The surface that this binder covers is built from several helices and the loops beside them. Aromatic and aliphatic side chains make up much of it, with polar and charged groups scattered among them. It belongs to a DOG1 domain-containing protein from Cyperoideae, and the binder is a three-helix miniprotein of 71 residues. Every structure and effect described here is computed, and none has been confirmed by experiment.

Target sequence: MEAFFTEWVRQEESLVSSLLAAILSNDHAHQSRLVSLAVSHIESFYLHKSRLAEHDVVQAFYPRYLTPFERTFLWLGGFKPSLAFKFIPPEPAASSDTIMHLRRSILAEERDMSKQMATLQESLAARELLEAIRIFDHRRNGDNSMEWAATEVGDGLRELLASADRLRLCTLRGIMQALKPADAATFVANAMKFHLNIRRFGLQCNNRGD

Starting binder sequence: SFKIAKLLFLVLKKLVKKSGTKESEKIYKETVKDIEENLRLSKKFGPDDEITAFILWYIILEGVLEILEEQ

Computed backbone of the complex, before any changes:
């Protein structure tokens, strides 16, 4: 995962450079093609995150390949979908009815997923508390009970991760569909630059020991 | 949501106390250090409490699982 993420970030830097160049041109077809490549690039990351979750679901939600600073932004294994609305260019489109209705819908789904996560955590806490105490005190076939709890909670966590990534993509696509090609390219470039800045700042803090 | 993380933290404390090994004490100390680092960064950069509570829960869960696997 770490080698994949390092290369993925390098490719994201290249995409940002291409998007900025395309924004300065009037080639709307090229702008739209780059936006599509950016969505595919984001989808490739979600696919690898899903594979990580098959083997280590806790790391998919709290990855060791990220800096501590990057990890403070993780809502259900990634950025909150509604953060994307901050990257829309300051145009009348940012306050359009289409964008306003989309934002309201995304916020409602975020709230619902947060409730689902809380319910899953409550289910795990009750079961894990009882089983951990029982297993630890008696050391019977102890891995069986923990294995069952981990499997059931792990499936729930993997499903929530997949749903959250789908909502992230839905948010990006919904915003892009409401924007002209140059504005969609600017939106995507803004989002990718924010991510790269979070990565760079996190790496600098680790090197200084902050 | 912090309530849920606090409940899991109580489980972690009980496991460490029952284990009594140097390994479980090391895992506990590392877990607490990660919690403190996250809280410091969260205060400085202001993520919402919901995100912070989820992250604390993940940190504590990892600690619990590490102790159970070391047994």
């Amino acid at each position: 995962m770490e080698a994949f993420f390092t290369e993925w970030v390098r490719q994201e830097e290249s995409l940002v450079s291409s998007l900025l160049a395309a924004i300065l041109s009037n080639d709307h077809a090229h702008q739209s093609r780059l936006v599509s490549l950016a969505v595919s690039h984001i989808e490739s990351f979600y696919l690898h995150k899903s594979r990580l979750a098959e083997h280590d679901v806790v790391q998919a939600f709290y990855p060791r390949y990220l800096t501590p600073f990057e990890r403070t932004f993780l809502w259900l294994g990634g950025f909150k979908p509604s953060l994307a609305f901050k990257f829309i260019p300051p145009e009348p489109a940012a306050s359009s009815d289409t964008i306003m209705h989309l934002r309201r819908s995304i916020l409602a789904e975020e709230r619902d997923m947060s409730k689902q996560m809380a319910t899953l955590q409550e289910s795990l806490a009750a079961r894990e508390l009882l089983e951990a105490i029982r297993i630890f005190d008696h050391r019977r076939n102890g891995d069986n009970s923990m294995e069952w709890a981990a499997t059931e909670v792990g499936d729930g966590l993997r499903e929530l991760l997949a749903s959250a990534d789908r909502l992230r993509l839905c948010t990006l696509r919904g915003i892009m569909q409401a924007l002209k090609p140059a504005d969609a390219a600017t939106f995507v470039a803004n989002a990718m630059k924010f991510h790269l800045n979070i990565r760079r700042f996190g790496l600098q803090c680790n090197n200084r020991g902050d | 949501s912090f309530k849920i993380a606090k409940l899991l933290f109580l489980v972690l404390k009980k496991l460490v106390k029952k284990s009594g090994t140097k390994e479980s004490e090391k895992i506990y100390k590392e877990t607490v250090k990660d919690i403190e680092e996250n809280l410091r960064l969260s205060k400085k950069f202001g993520p919402d409490d919901e995100i912070t509570a989820f992250i604390l829960w993940y940190i504590i869960l990892e600690g619990v699982l590490e102790i159970l696997e070391e047994q």

At the start, the binder's first helix runs along the target from Ala118 to Asp137, and its second lies near target Pro68, Phe69 and Thr72. The third meets a broad patch that includes target Tyr62, Trp75 and Met117. Each step is made on, and compared with, the working design, meaning the best variant so far.

Applied together, valine in place of Ser19 and serine in place of Phe54 are predicted to be highly detrimental to binding, and neither is kept. Binder Ser19, in the first helix, only grazes target Phe136, whereas Phe54, in the third, lies against target Trp75, Leu76, Ser114, Met117 and Gln121. The variant cannot be placed reliably on the target. Loss of the ring is the likelier cause, since serine cannot fill its space, but the two changes are not tested separately.

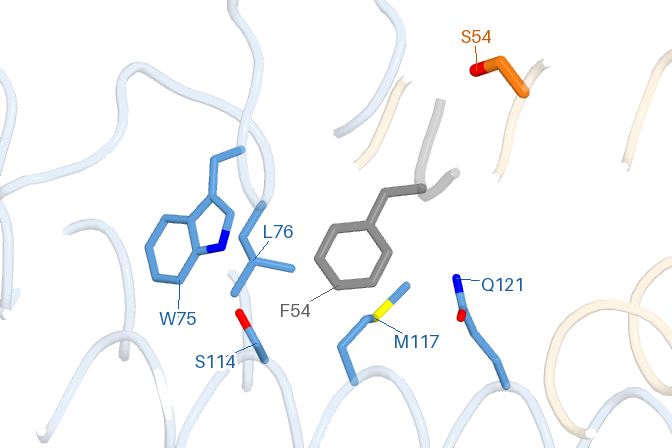
Serine (orange) in place of binder Phe54 (gray), overlaid on the earlier pose, with target Trp75, Leu76, Met117 and Gln121 in blue. Here and below, any dashes link polar atoms that lie close in one sampled model; the text follows the consensus of the predictions, so the two can differ.

For lysine in place of Leu15 with leucine in place of Ile51, the predicted verdict is strongly unfavorable, and the pair is dropped. Binder Leu15, in the first helix, rests on target Ala132 and Phe136, and Ile51, in the third, on target Trp75. No dependable model of the new complex emerges. A charge on a nonpolar patch or a shifted branch beside the indole could each be responsible.

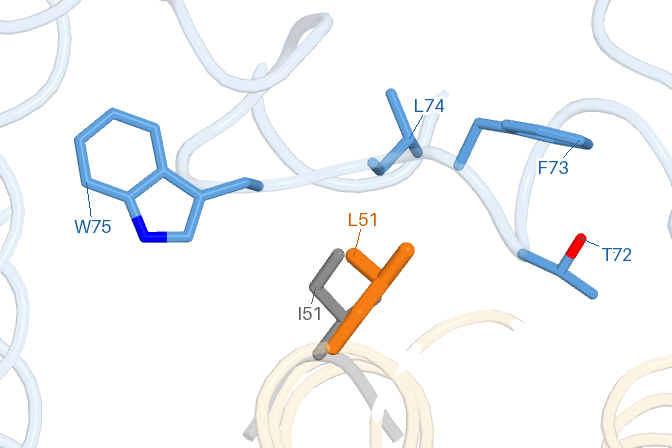
Leucine in place of binder Ile51, with target Thr72, Phe73, Leu74 and Trp75.

The variant with lysine in place of Leu41 is predicted to bind far worse and is set aside. This second-helix leucine covers target Pro68 and Thr72, and with lysine the binder's position becomes uncertain. A proline ring and a threonine methyl group suit a hydrocarbon partner, and probably offer little to repay the partial burial of a charge.

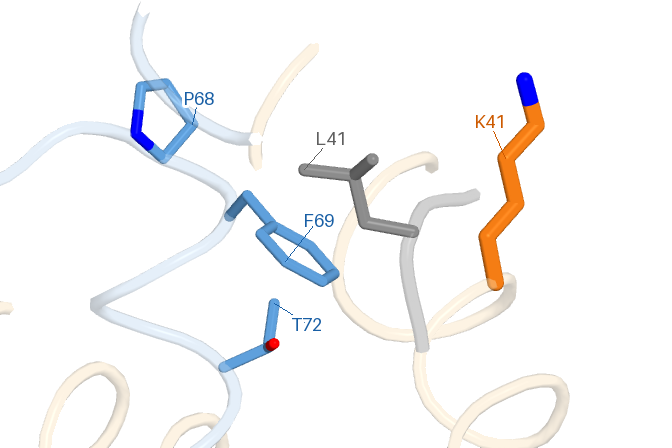
Lysine in place of binder Leu41, overlaid on the earlier pose, with target Pro68, Phe69 and Thr72.

In this binder, methionine in place of Ile51 is predicted to be detrimental, so isoleucine stays. The original side chain leans on target Trp75, while the variant has no well-defined placement. Methionine is also nonpolar, which suggests that the compact, branched shape of isoleucine matters here.

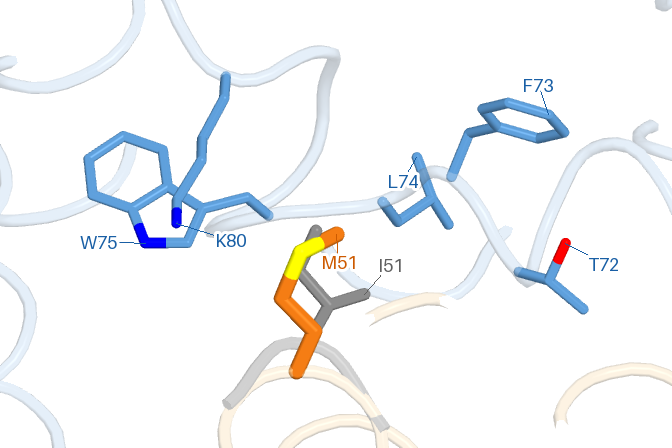
Methionine in place of binder Ile51, with target Thr72 through Trp75 and Lys80.

With aspartate in place of both Leu41 and Glu50, the computed verdict is strongly unfavorable, and the working design stands. Binder Glu50, in the third helix, forms a salt bridge with target Lys80 and a hydrogen bond to target Ser114. Aspartate keeps that charge with a shorter reach, while at binder position 41 it brings a charge toward target Pro68 and Thr72. Either could do harm, and the modelled complex is too uncertain to show which.

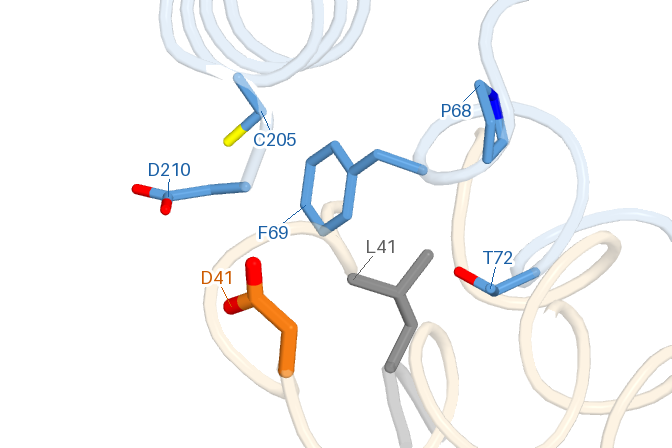
Aspartate in place of binder Leu41, overlaid on the earlier pose, with target Pro68, Phe69, Thr72 and Asp210.

The variant with threonine in place of Lys18 is expected to bind about as well, and is not adopted. From the first helix, the lysine lies against target Phe136 and pairs with target Asp137. Threonine simply touches that aspartate, and binder Phe54 loses contact with target Gln121. The salt bridge seems to contribute little, as is common where water competes for both charges.

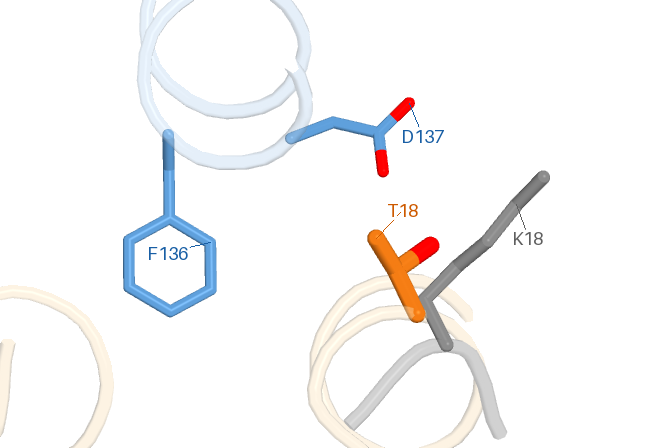
Threonine in place of binder Lys18, with target Phe136 and Asp137.

Applied to this binder, tyrosine in place of Ile4 is predicted to be highly beneficial, and it enters the working design. Near the start of the first helix, isoleucine contacts target Ala118, Gln121 and Glu122, and tyrosine keeps the glutamine and glutamate. Elsewhere, binder Phe54 parts from target Gln121, and binder Leu61 from target Leu124. A broad ring with a hydroxyl may suit this polar stretch better than a purely aliphatic group, though the contacts do not explain so large a gain.

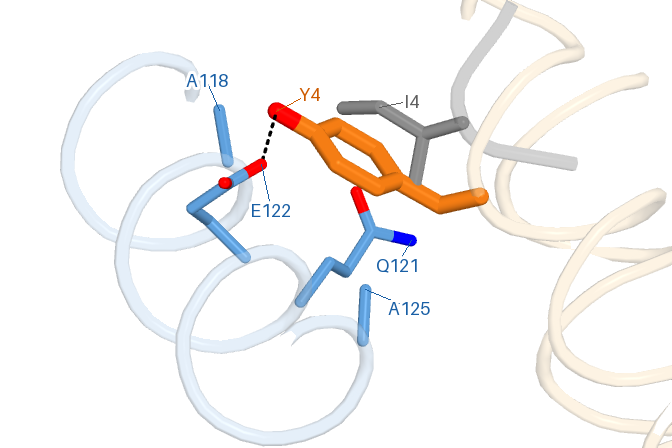
Tyrosine in place of binder Ile4, with target Ala118, Gln121, Glu122 and Ala125.

For valine in place of Ile59, the predicted verdict is strongly unfavorable, and isoleucine remains. This third-helix residue sits against target Tyr62. Valine is just one carbon smaller, yet the variant finds no reliable seat on the target. The fit against the ring may depend on the full length of isoleucine.

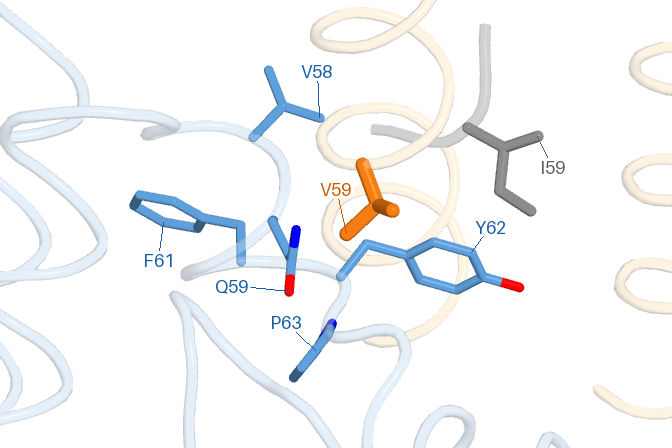
Valine in place of binder Ile59, overlaid on the earlier pose, with target Val58, Phe61 and Tyr62.

The variant with asparagine in place of Asp34 and arginine in place of Leu41 is predicted to bind far worse and is discarded. In the second helix, Asp34 only brushes target Tyr62, and asparagine has no consistent partner. Arginine retains target Pro68 but gives up Thr72, which binder Pro47 now touches. Binder Glu37, Phe45 and Phe54 lose target Pro68, Phe201 and Trp75 respectively, and binder Glu62 approaches the like charge of target Asp56. The result agrees with the lone lysine change in suggesting that position 41 tolerates charge poorly, although the asparagine may contribute.

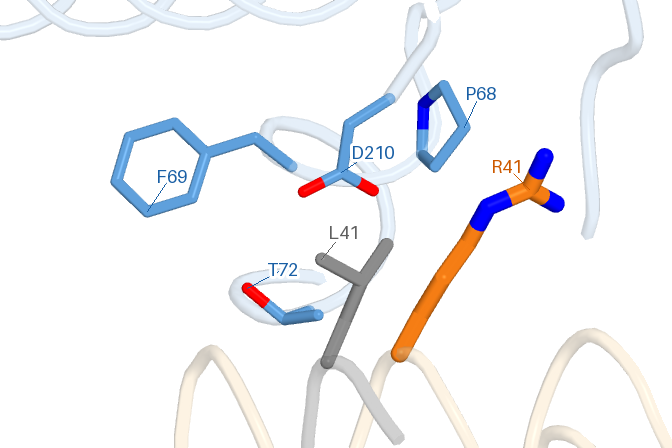
Arginine in place of binder Leu41, with target Pro68, Phe69, Thr72 and Asp210.

Introduced into the third helix, arginine in place of Leu61 is predicted to be highly detrimental and is not kept. The leucine contacts target Val58, in a largely aliphatic neighborhood. The variant yields no trustworthy arrangement, plausibly because a long, charged side chain finds neither room nor hydrogen-bond partners there.

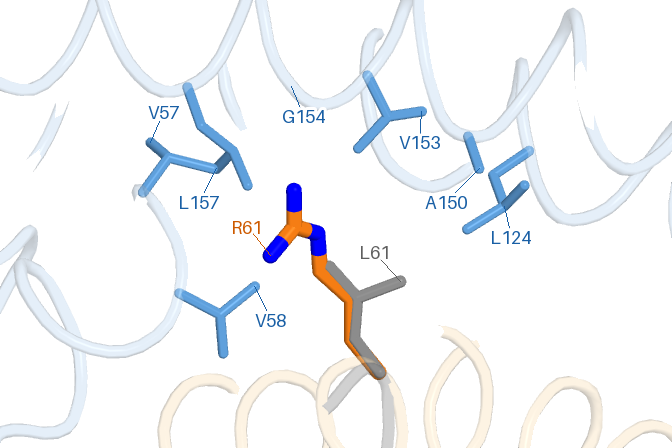
Arginine in place of binder Leu61, overlaid on the earlier pose, with target Val58, Leu124, Val153 and Leu157.

With valine in place of Trp57, the computed verdict is strongly unfavorable, and tryptophan stays. Its indole extends from the third helix across target Met117, Gln121, Leu124 and Leu157. With valine, the binding geometry is unresolved. The small side chain presumably leaves much of this patch uncovered, and it is also less suited to a helix.

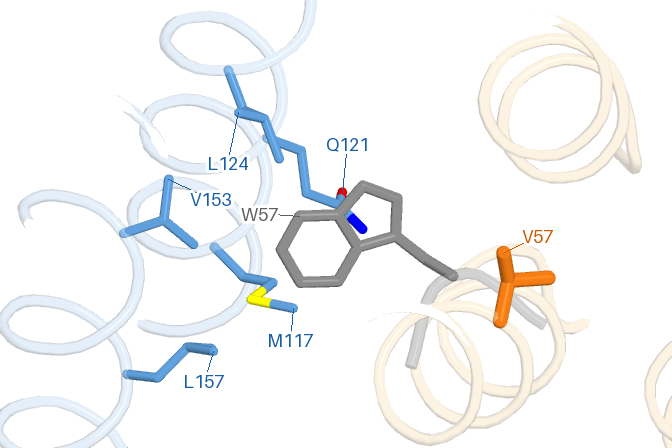
Valine in place of binder Trp57, overlaid on the earlier pose, with target Met117, Gln121, Leu124 and Leu157.

The variant with isoleucine in place of Pro47 is predicted to bind better and becomes the working design. In the loop before the third helix, proline scarcely reaches target Thr72, whereas isoleucine settles against both Thr72 and Phe73. Binder Val11 also gains target Ile133, while binder Tyr58 loses target Tyr62. The benefit probably comes from a projecting hydrocarbon covering nonpolar surface that the proline ring leaves open.

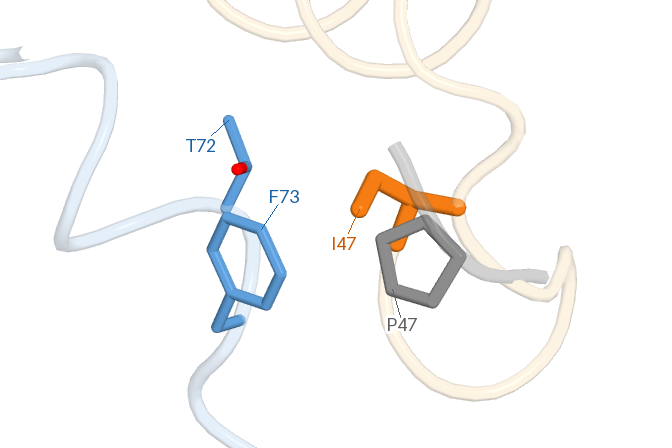
Isoleucine in place of binder Pro47, with target Thr72 and Phe73.

Applied to this design, isoleucine in place of Val11 is predicted to be neutral and is not carried forward. Valine, in the first helix, meets target Leu129 and Ile133, while isoleucine merely skims target Met146. Binder Lys18 and Gln71 also lose their packing against target Asp137 and Phe136 respectively. That these losses cost so little suggests that the contacts are of secondary importance.

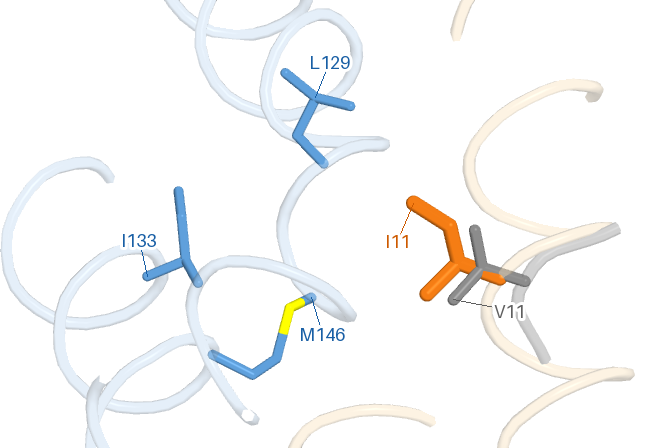
Isoleucine in place of binder Val11, with target Leu129, Ile133 and Met146.

For asparagine in place of Ile59 with isoleucine in place of Leu68, the predicted verdict is strongly unfavorable, and both are dropped. In the working design's third helix, Ile59 meets target Tyr62, and Leu68 meets target Phe136 and Met146. The variant cannot be positioned with confidence. The earlier valine result casts suspicion on position 59, where a polar amide would replace a close nonpolar fit, but altered branching at position 68 may share the blame.

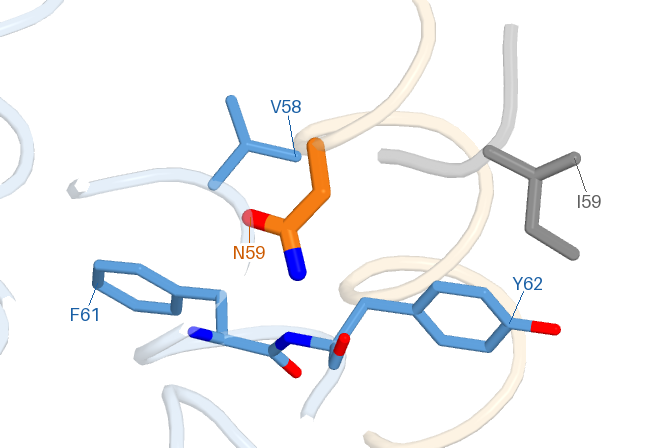
Asparagine in place of binder Ile59, overlaid on the earlier pose, with target Val58, Phe61 and Tyr62.

The variant with alanine in place of Val11 and asparagine in place of Ile55 is predicted to bind better, and both changes join the working design. Alanine keeps target Leu129 but no longer reaches Ile133. In the third helix, asparagine preserves isoleucine's contact with target Tyr62 and adds hydrogen bonds to the backbone of target Arg71 and Leu74. Target Tyr62 also gains a hydrogen bond with binder Asn38 and regains contact with binder Tyr58. Meanwhile, binder Asp48 and Glu50 lose their salt bridges to target Lys80, and binder Glu62 leaves target Val58. An amide that satisfies backbone polar groups is a plausible source of the gain, but neither change can be credited alone.

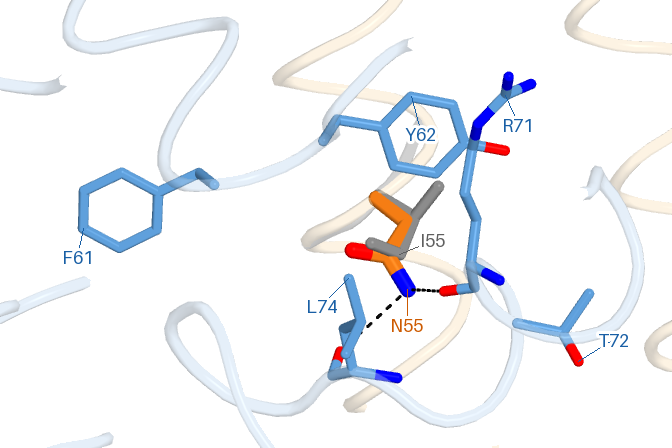
Asparagine in place of binder Ile55, with target Tyr62, Arg71, Thr72 and Leu74.

In the second helix, methionine in place of Phe45 is predicted to be neutral, and phenylalanine is retained. The ring touches target Phe69 and Phe201, while methionine touches only Phe69. A flexible nonpolar chain appears to be an adequate partner for this aromatic patch.

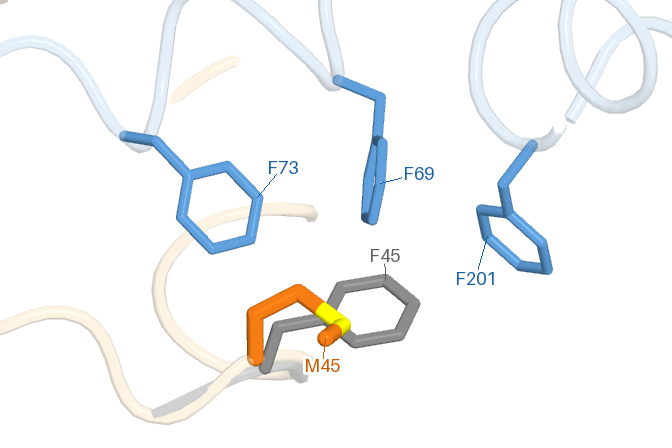
Methionine in place of binder Phe45, with target Phe69, Phe73 and Phe201.

With tyrosine in place of Lys18, the computed verdict is neutral, and lysine stays. The salt bridge to target Asp137 gives way to simple packing against the same residue. As with threonine, the charge at this first-helix position seems dispensable.

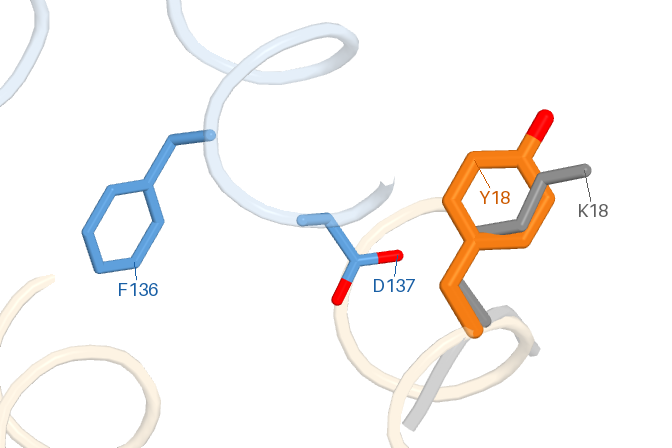
Tyrosine in place of binder Lys18, with target Phe136 and Asp137.

The best design of the series carries tyrosine in place of Ile4, alanine in place of Val11, isoleucine in place of Pro47 and asparagine in place of Ile55. It is predicted to bind far better than the start, and its interface is modelled with confidence. In that model, binder Tyr4 lies against target Ala118, Gln121 and Glu122 and forms a hydrogen bond to the glutamate.

Final binder sequence: SFKYAKLLFLALKKLVKKSGTKESEKIYKETVKDIEENLRLSKKFGIDDEITAFNLWYIILEGVLEILEEQ

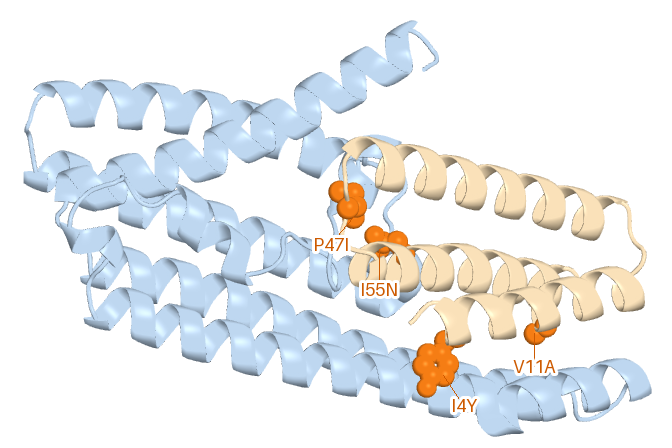
The whole final complex, with the target in pale blue, the binder in pale orange and the side chains that differ from the start as orange spheres.

Against this target, the predictions favor a closely fitted nonpolar core on the binder's third helix. A large aromatic belongs at position 57, over target Met117 and Leu124, and probably at 54, beside target Trp75 and Leu76. Isoleucine is preferred at 51 and 59, against target Trp75 and Tyr62 respectively. Leucine suits position 61, against target Val58, and second-helix position 41, over target Pro68 and Thr72.

Around that core, the predictions favor tyrosine at binder position 4 and a branched hydrocarbon at 47. They also favor an amide at 55 that can reach the target's backbone, though this is seen only alongside alanine at 11. Binder positions 11, 18 and 45 accept the alternatives tried, and the salt bridges to target Lys80 and Asp137 appear expendable. The changes to avoid are charge at binder positions 41 and 61, smaller side chains at 57, 59 and probably 54, and a flexible chain at 51.